Design review of an antibody Fv against a SufE family protein

The target is a SufE family protein from Balneatrix alpica.

Target sequence: MTAITQADALMQLRQHPWLEQSRATLLQPLMQANGWEGRYRELMRLGKELPALPATLLAQAEPIQGCESAVNWVYGLAEDQRFYCWLDGDARIIKGLLAILLLQVNGQPLAQLQTWDGAEDFAALQLERHLSPSRGNGLRLIRQRIQAAISELSQPS

Starting Fv: VH: EVQLVQSGAEVKKPGESLKISCQAFGYTFTDYDIEWIRQMPGQGLEWIGLILPGISFTNYNENFKGQATLSADKSSSTAYLQWSSLKASDTAMYFCAREDQSYTSISGLAYWGQGTMVTVSS VL: DVVMTQTPLSLPVTPGEPASISCTSGQSLLLRNGETSLHWYLQKPGQSPKLLIYKVSNRASGVPDRFSGSGSGTDFTLKISRVEAEDVGVYFCSQDVDDTPTFGQGTKLEIK

Modelled complex:
């Protein structure tokens, strides 16, 4: 089996099913949920629907270091100057958190992501105060890794 | 390897309560739902509910709210199903189960306990 | 709740012959990630259910390739290309598209 080239990986990233769906529609049940239990129920449902990494992309995926749950991703910058990624985790609550982050960054112009820190939606939803310390730390590490990827792709080479 | 081990069979009278256990092995207990399913004799499968032990989140089948109570003890990696005021119609095999933890999103209930037979008769 | 309907409920089969089981859902099982939330389980006599096929057509670990799944939307089929004696048991389809998973009534496969 031939390894997938960087061009092939980028083509697969651009086939992410949520790129053709409304972000507002995917997040609306979570945004409209009542109370923390309702928000966590919708977060769990969103995590169930997070598109899985295809096996061919998983072979090229980078683990995000320091997370207690397994979190893997692939990312790239296309010629249209848009950031694309595919994030996945092995626990449903983590998948829900990854889904929120994915919807903030996937398919966005790299220039618009320069100030992205991923914190705003979690604060507005009051999700972080009900996370365990290990889950909160894992979320912070994931956000930092995405910020680093955006910064690296923005540098001239 | 992932393994779910349930408590032994029980014989009950109508009106009594039930508490059965499901002990988890081979994975981080607090990261995954434990789901409960029952099967009445000669019949199909009914989903009772789930618990995510890490945050004590529960979600119940509406048909069993008020009857079933799910709980977990993180220190022993054990989930519990409690049933109040049993009826003869609650006679069933009760299973705990967990989904597959592959790199895919949702892949069905891959790991099942051996089942706990509960017989309710006068 | 999403109603899952299986046909037939009883399926006597001669060993070596093919078998086919139909599962119909009361609503679409398509998730917003493009996947279809339809699974098949086999419960052999005296055993717990065992995951056989997930997401319509993916075989679970250790499942022989004589088992295959297909379908879309609301109509799904499990096929066994050549039935063996070890395939005896009750087959269930299930959905988990919403908050309350549901199962079909079961199809009892027997050797005649």

The site includes a largely basic helical face bearing Tyr40, Arg41, Met44, Arg45, Lys48 and Glu49, the stretch from Asp88 to Lys95, and a patch around Leu58, Ala70 and Asn72. Binder residues carry H: or L: for the heavy or light chain, and target residues have no prefix. Numbering is sequential along each chain. All structures and binding outcomes here are computed predictions, not experimental measurements. Each variant is built on and compared with the incumbent, the best design so far.

The first variant, H:D33G/H:L52V, ranks about level with the start. Glycine gives up the salt bridge from H:Asp33 to Arg92, and H:Val52 rests against Met44 where leucine met Ile93. That bridge seems dispensable here, perhaps because H:Glu99 also pairs with Arg92. Neither replacement is kept.

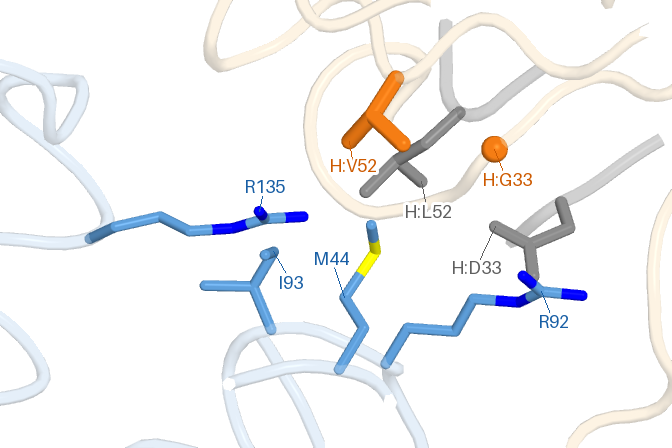
H:D33G/H:L52V beside Met44, Arg92 and Ile93, with old side chains gray, new ones orange and target residues blue. The close-ups each come from a single predicted structure, whose polar contacts are dashed; the text counts only contacts that most of the models share.

H:L52G/L:D96F ranks far worse. The original residues contact Ile93 and make a backbone hydrogen bond to Lys48, respectively, but the variant cannot be placed reliably on the target. Lost packing or a bulky ring beside the lysine could be responsible.

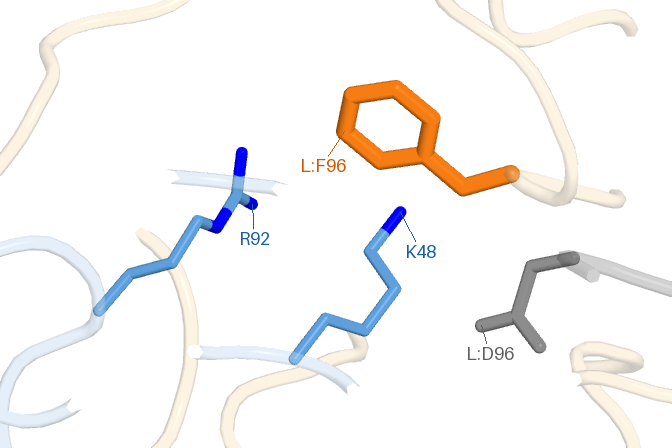
L:D96F with Lys48 and Arg92.

With H:Y32S/L:R32S, predicted binding is essentially unchanged. H:Ser32 loses the tyrosine's hydrogen bonds and packing with Asp90. L:Ser32 trades the arginine's contacts, including a salt bridge to Glu49, for hydrogen bonds to Trp18 and Glu49, which may partly compensate. The start remains the incumbent.

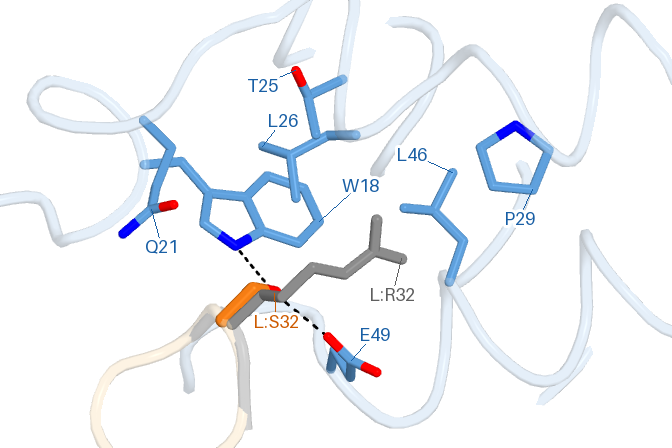
L:R32S among Trp18, Gln21, Thr25, Leu26 and Glu49.

H:D31W/H:L50E/H:E99R brings a large predicted loss. It removes the acids that pair with Arg135 and Arg92, and no dependable complex emerges. Turning H:Glu99 positive beside Arg92 is a plausible cause, though its effect cannot be separated from those of the other replacements.

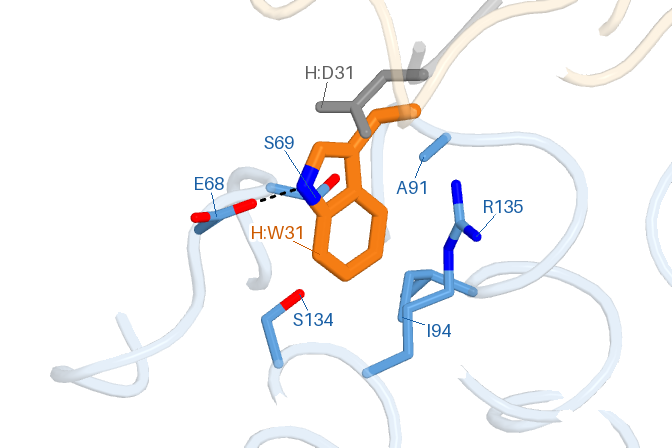
H:D31W near Ala91, Ser134 and Arg135.

H:Q101L/H:Y103F is a better predicted binder and becomes the incumbent. H:Gln101 only grazed Asp90, whereas leucine lies against Ala91, Arg92 and Lys95. H:Phe103 keeps the tyrosine's contact with Leu58 and adds Ala70, Val71, Asn72, Asp88 and Gly89. Shedding the hydroxyl may let the ring settle further into this patch, although either CDR-H3 replacement could supply the gain.

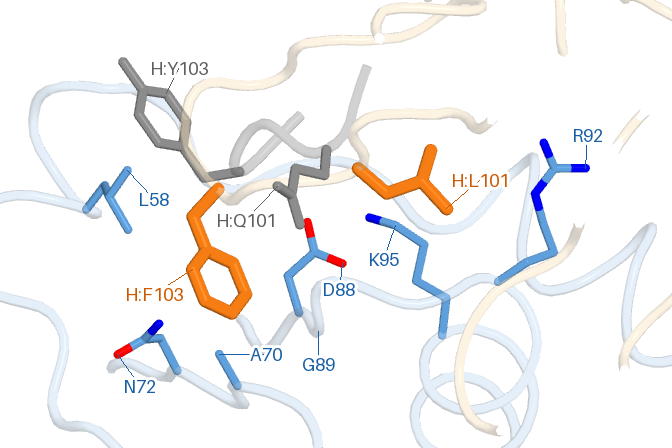
H:Q101L/H:Y103F with Leu58, Ala70, Asn72, Arg92 and Lys95.

H:D33E/H:F57L/H:L101Q scores above that incumbent and is carried forward. H:Asp33 had only marginal contact by this stage, while glutamate, one methylene longer, packs against Met44 and forms a salt bridge with Arg92. H:Leu57 covers Glu37, Tyr40 and Arg41 as phenylalanine did. The restored H:Gln101 gives up some packing but hydrogen-bonds to the Arg92 backbone, so leucine is not required there. Elsewhere, L:Asp96 gains a salt bridge to Lys48, and the H:Thr58 backbone bonds to Arg41.

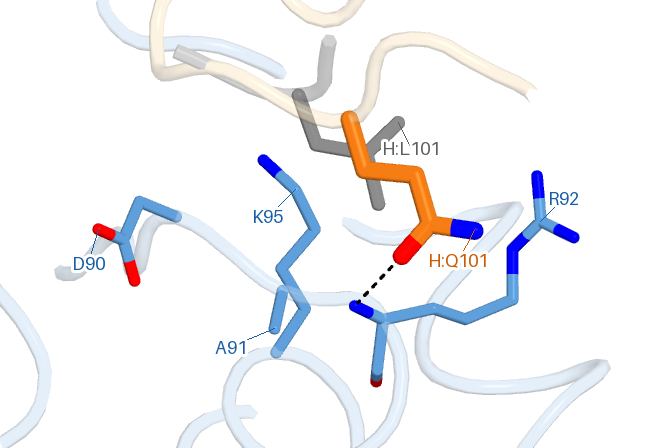
H:L101Q alongside Asp90, Ala91, Arg92 and Lys95.

H:E33L/L:R32V/L:N33R is a much poorer predicted binder, with no trustworthy placement. It removes the side chains that form salt bridges with Arg92 and Glu49, along with the asparagine that bonds to the Glu49 backbone and touches Pro51. Earlier replacements at H:33 and L:32 were tolerated, so suspicion falls on L:N33R, the new hydrophobic groups beside charges, or the combined losses.

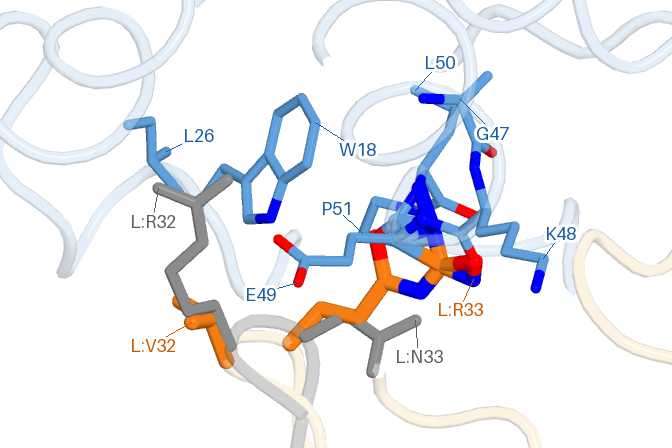
L:R32V/L:N33R near Trp18, Leu26, Glu49 and Pro51.

H:I55R/H:F103S/L:R32M scores far below the incumbent. H:Arg55 leaves the isoleucine's aromatic partners, Trp36 and Tyr40, for His130. H:Ser103 makes no lasting contact with the patch the ring covered. L:Met32 still lies against Leu26 and Glu49 but cannot form a salt bridge. Since the earlier serine variant managed without that bridge, lost heavy-chain packing is the likelier explanation.

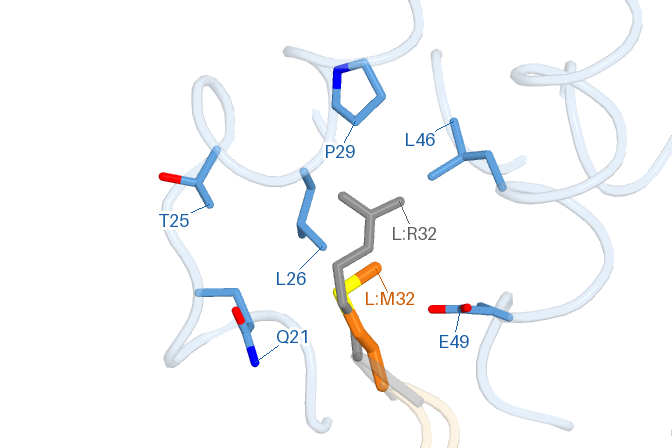
L:R32M with Gln21, Thr25, Leu26 and Glu49.

L:L31K/L:D99L yields a predicted gain and takes over as incumbent. L:Lys31 retains the leucine's packing against Glu49 and adds a hydrogen bond to the Lys48 backbone. L:Leu99 exchanges a salt bridge to Arg45 for packing against Arg41, Met44 and Arg45. Methionine and the aliphatic stems of arginines offer nonpolar surface, which may explain why leucine suits so basic a helix. H:Glu99 also picks up a salt bridge to Lys48.

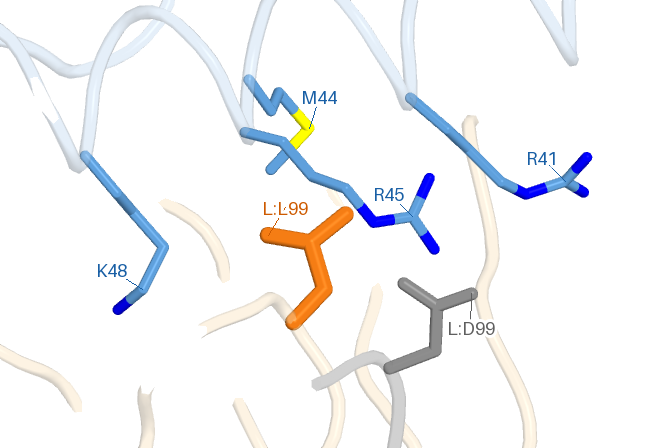
L:D99L against Arg41, Met44, Arg45 and Lys48.

H:L50F/H:T58D/L:L99R ranks much worse, and its bound geometry is uncertain. Arginine in place of L:Leu99 would bring positive charge close to Arg41 and Arg45, so repulsion is a reasonable guess. Extra bulk at H:50, previously just brushing Met44, or disturbance of the H:Thr58 backbone bond could also contribute.

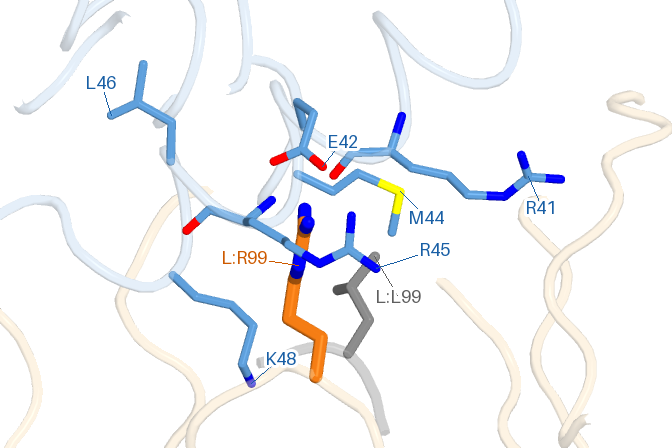
L:L99R, overlaid on the earlier design's pose, with Arg41, Met44, Arg45 and Lys48.

For H:L57I/L:E35I, the predicted loss is large. H:Leu57 sits against Glu37, Tyr40 and Arg41 in the incumbent, and L:Glu35 scarcely reaches Ala52. The variant has no well-defined binding mode, and these contacts do not explain so steep a drop.

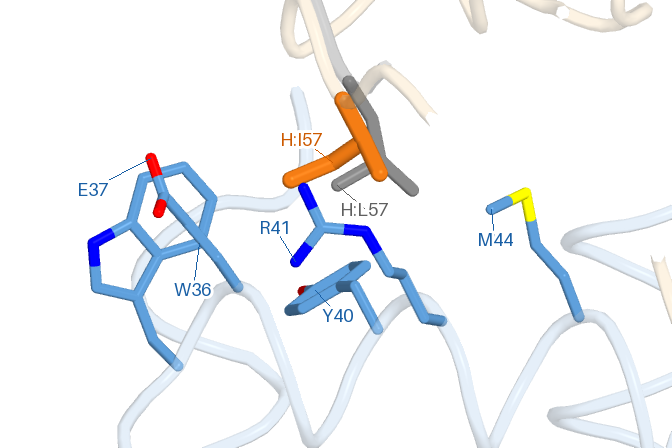
H:L57I beside Trp36, Glu37, Tyr40 and Arg41.

H:T58Q/H:F103L/L:D98W scores far below the incumbent and gives no reliable complex. Leucine may fill the H:Phe103 patch less well than a flat ring, and tryptophan may crowd Arg45 where L:Asp98 rested. The residue whose backbone bonds to Arg41 changes too, leaving the cause unresolved.

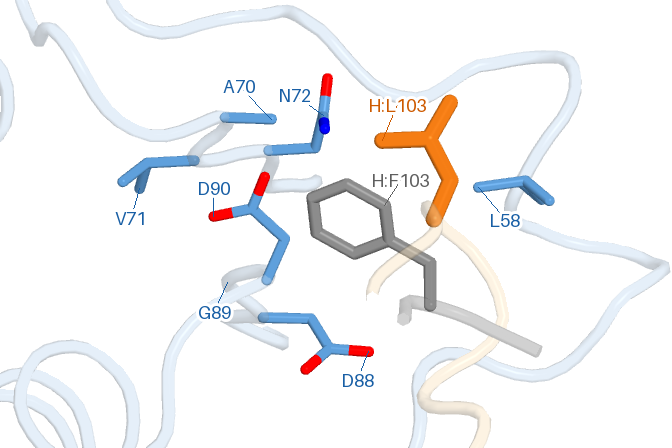
H:F103L among Leu58, Ala70, Val71, Asn72 and Asp88.

H:F103E/L:D98E is a far poorer predicted binder. L:Glu98 turns simple packing against Arg45 into a salt bridge, but H:Glu103 holds none of the ring's contacts. A carboxylate is probably unwelcome beside Asp88 and Asp90, and the new bridge does not rescue the variant.

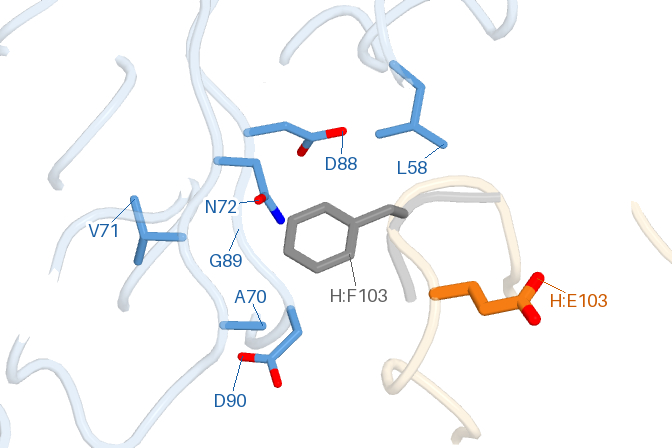
H:F103E with Leu58, Asn72, Asp88 and Asp90.

H:F103R/L:D98G ranks on a par with the incumbent, which stays. H:Arg103 loses Leu58 and Val71 but still packs against Ala70, Asn72, Asp88 and Gly89, adding a hydrogen bond to Asn72 and a salt bridge to Asp90. Its flat, positive guanidinium group may stand in for the ring. L:Gly98 swaps contact with Arg45 for a backbone hydrogen bond to Lys48.

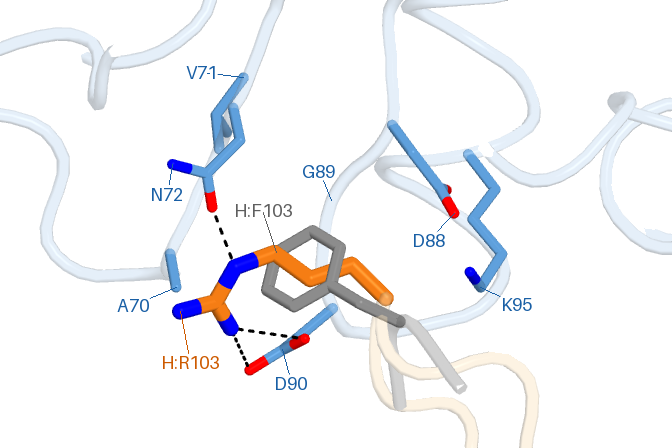
H:F103R near Ala70, Asn72, Asp88, Gly89 and Asp90.

The best design overall is H:D33E/H:F57L/H:Y103F/L:L31K/L:D99L, with H:101 back at its original glutamine. It ranks far better than the start, and its interface is predicted with confidence.

Final Fv: VH: EVQLVQSGAEVKKPGESLKISCQAFGYTFTDYEIEWIRQMPGQGLEWIGLILPGISLTNYNENFKGQATLSADKSSSTAYLQWSSLKASDTAMYFCAREDQSFTSISGLAYWGQGTMVTVSS VL: DVVMTQTPLSLPVTPGEPASISCTSGQSLLKRNGETSLHWYLQKPGQSPKLLIYKVSNRASGVPDRFSGSGSGTDFTLKISRVEAEDVGVYFCSQDVDLTPTFGQGTKLEIK

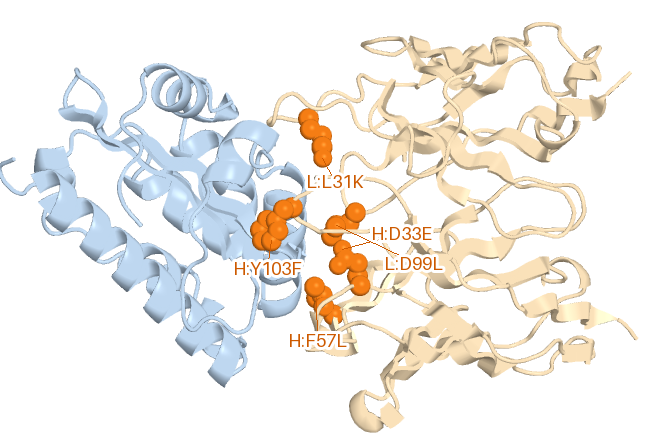
The final complex, with the target pale blue, the binder pale orange and side chains that differ from the start as orange spheres.

The predictions favor acids facing the target's basic residues: H:Glu33 and H:Glu99 at Arg92, H:Glu99 and L:Asp96 at Lys48, and H:Asp31 at Arg135. Along the helix from Trp36 to Arg45, they favor aliphatic packing from H:Ile55, H:Leu57 and L:Leu99. Around Lys48 and Glu49, the best design uses the hydrogen-bond donors L:Lys31, L:Arg32 and L:Asn33, though serine appears tolerable at L:32. At H:103, a large side chain with a flat face seems preferred, either phenylalanine or possibly arginine.

Variants with serine, leucine or glutamate at H:103, or arginine at H:99 or L:99, rank far worse, and even isoleucine at H:57 deserves caution. Because every variant combines replacements, these preferences remain inferences. Overall, the predictions favor keeping the patch around Ala70 filled, covering the helix with nonpolar side chains, and avoiding new positive charge beside Arg41, Arg45 and Arg92.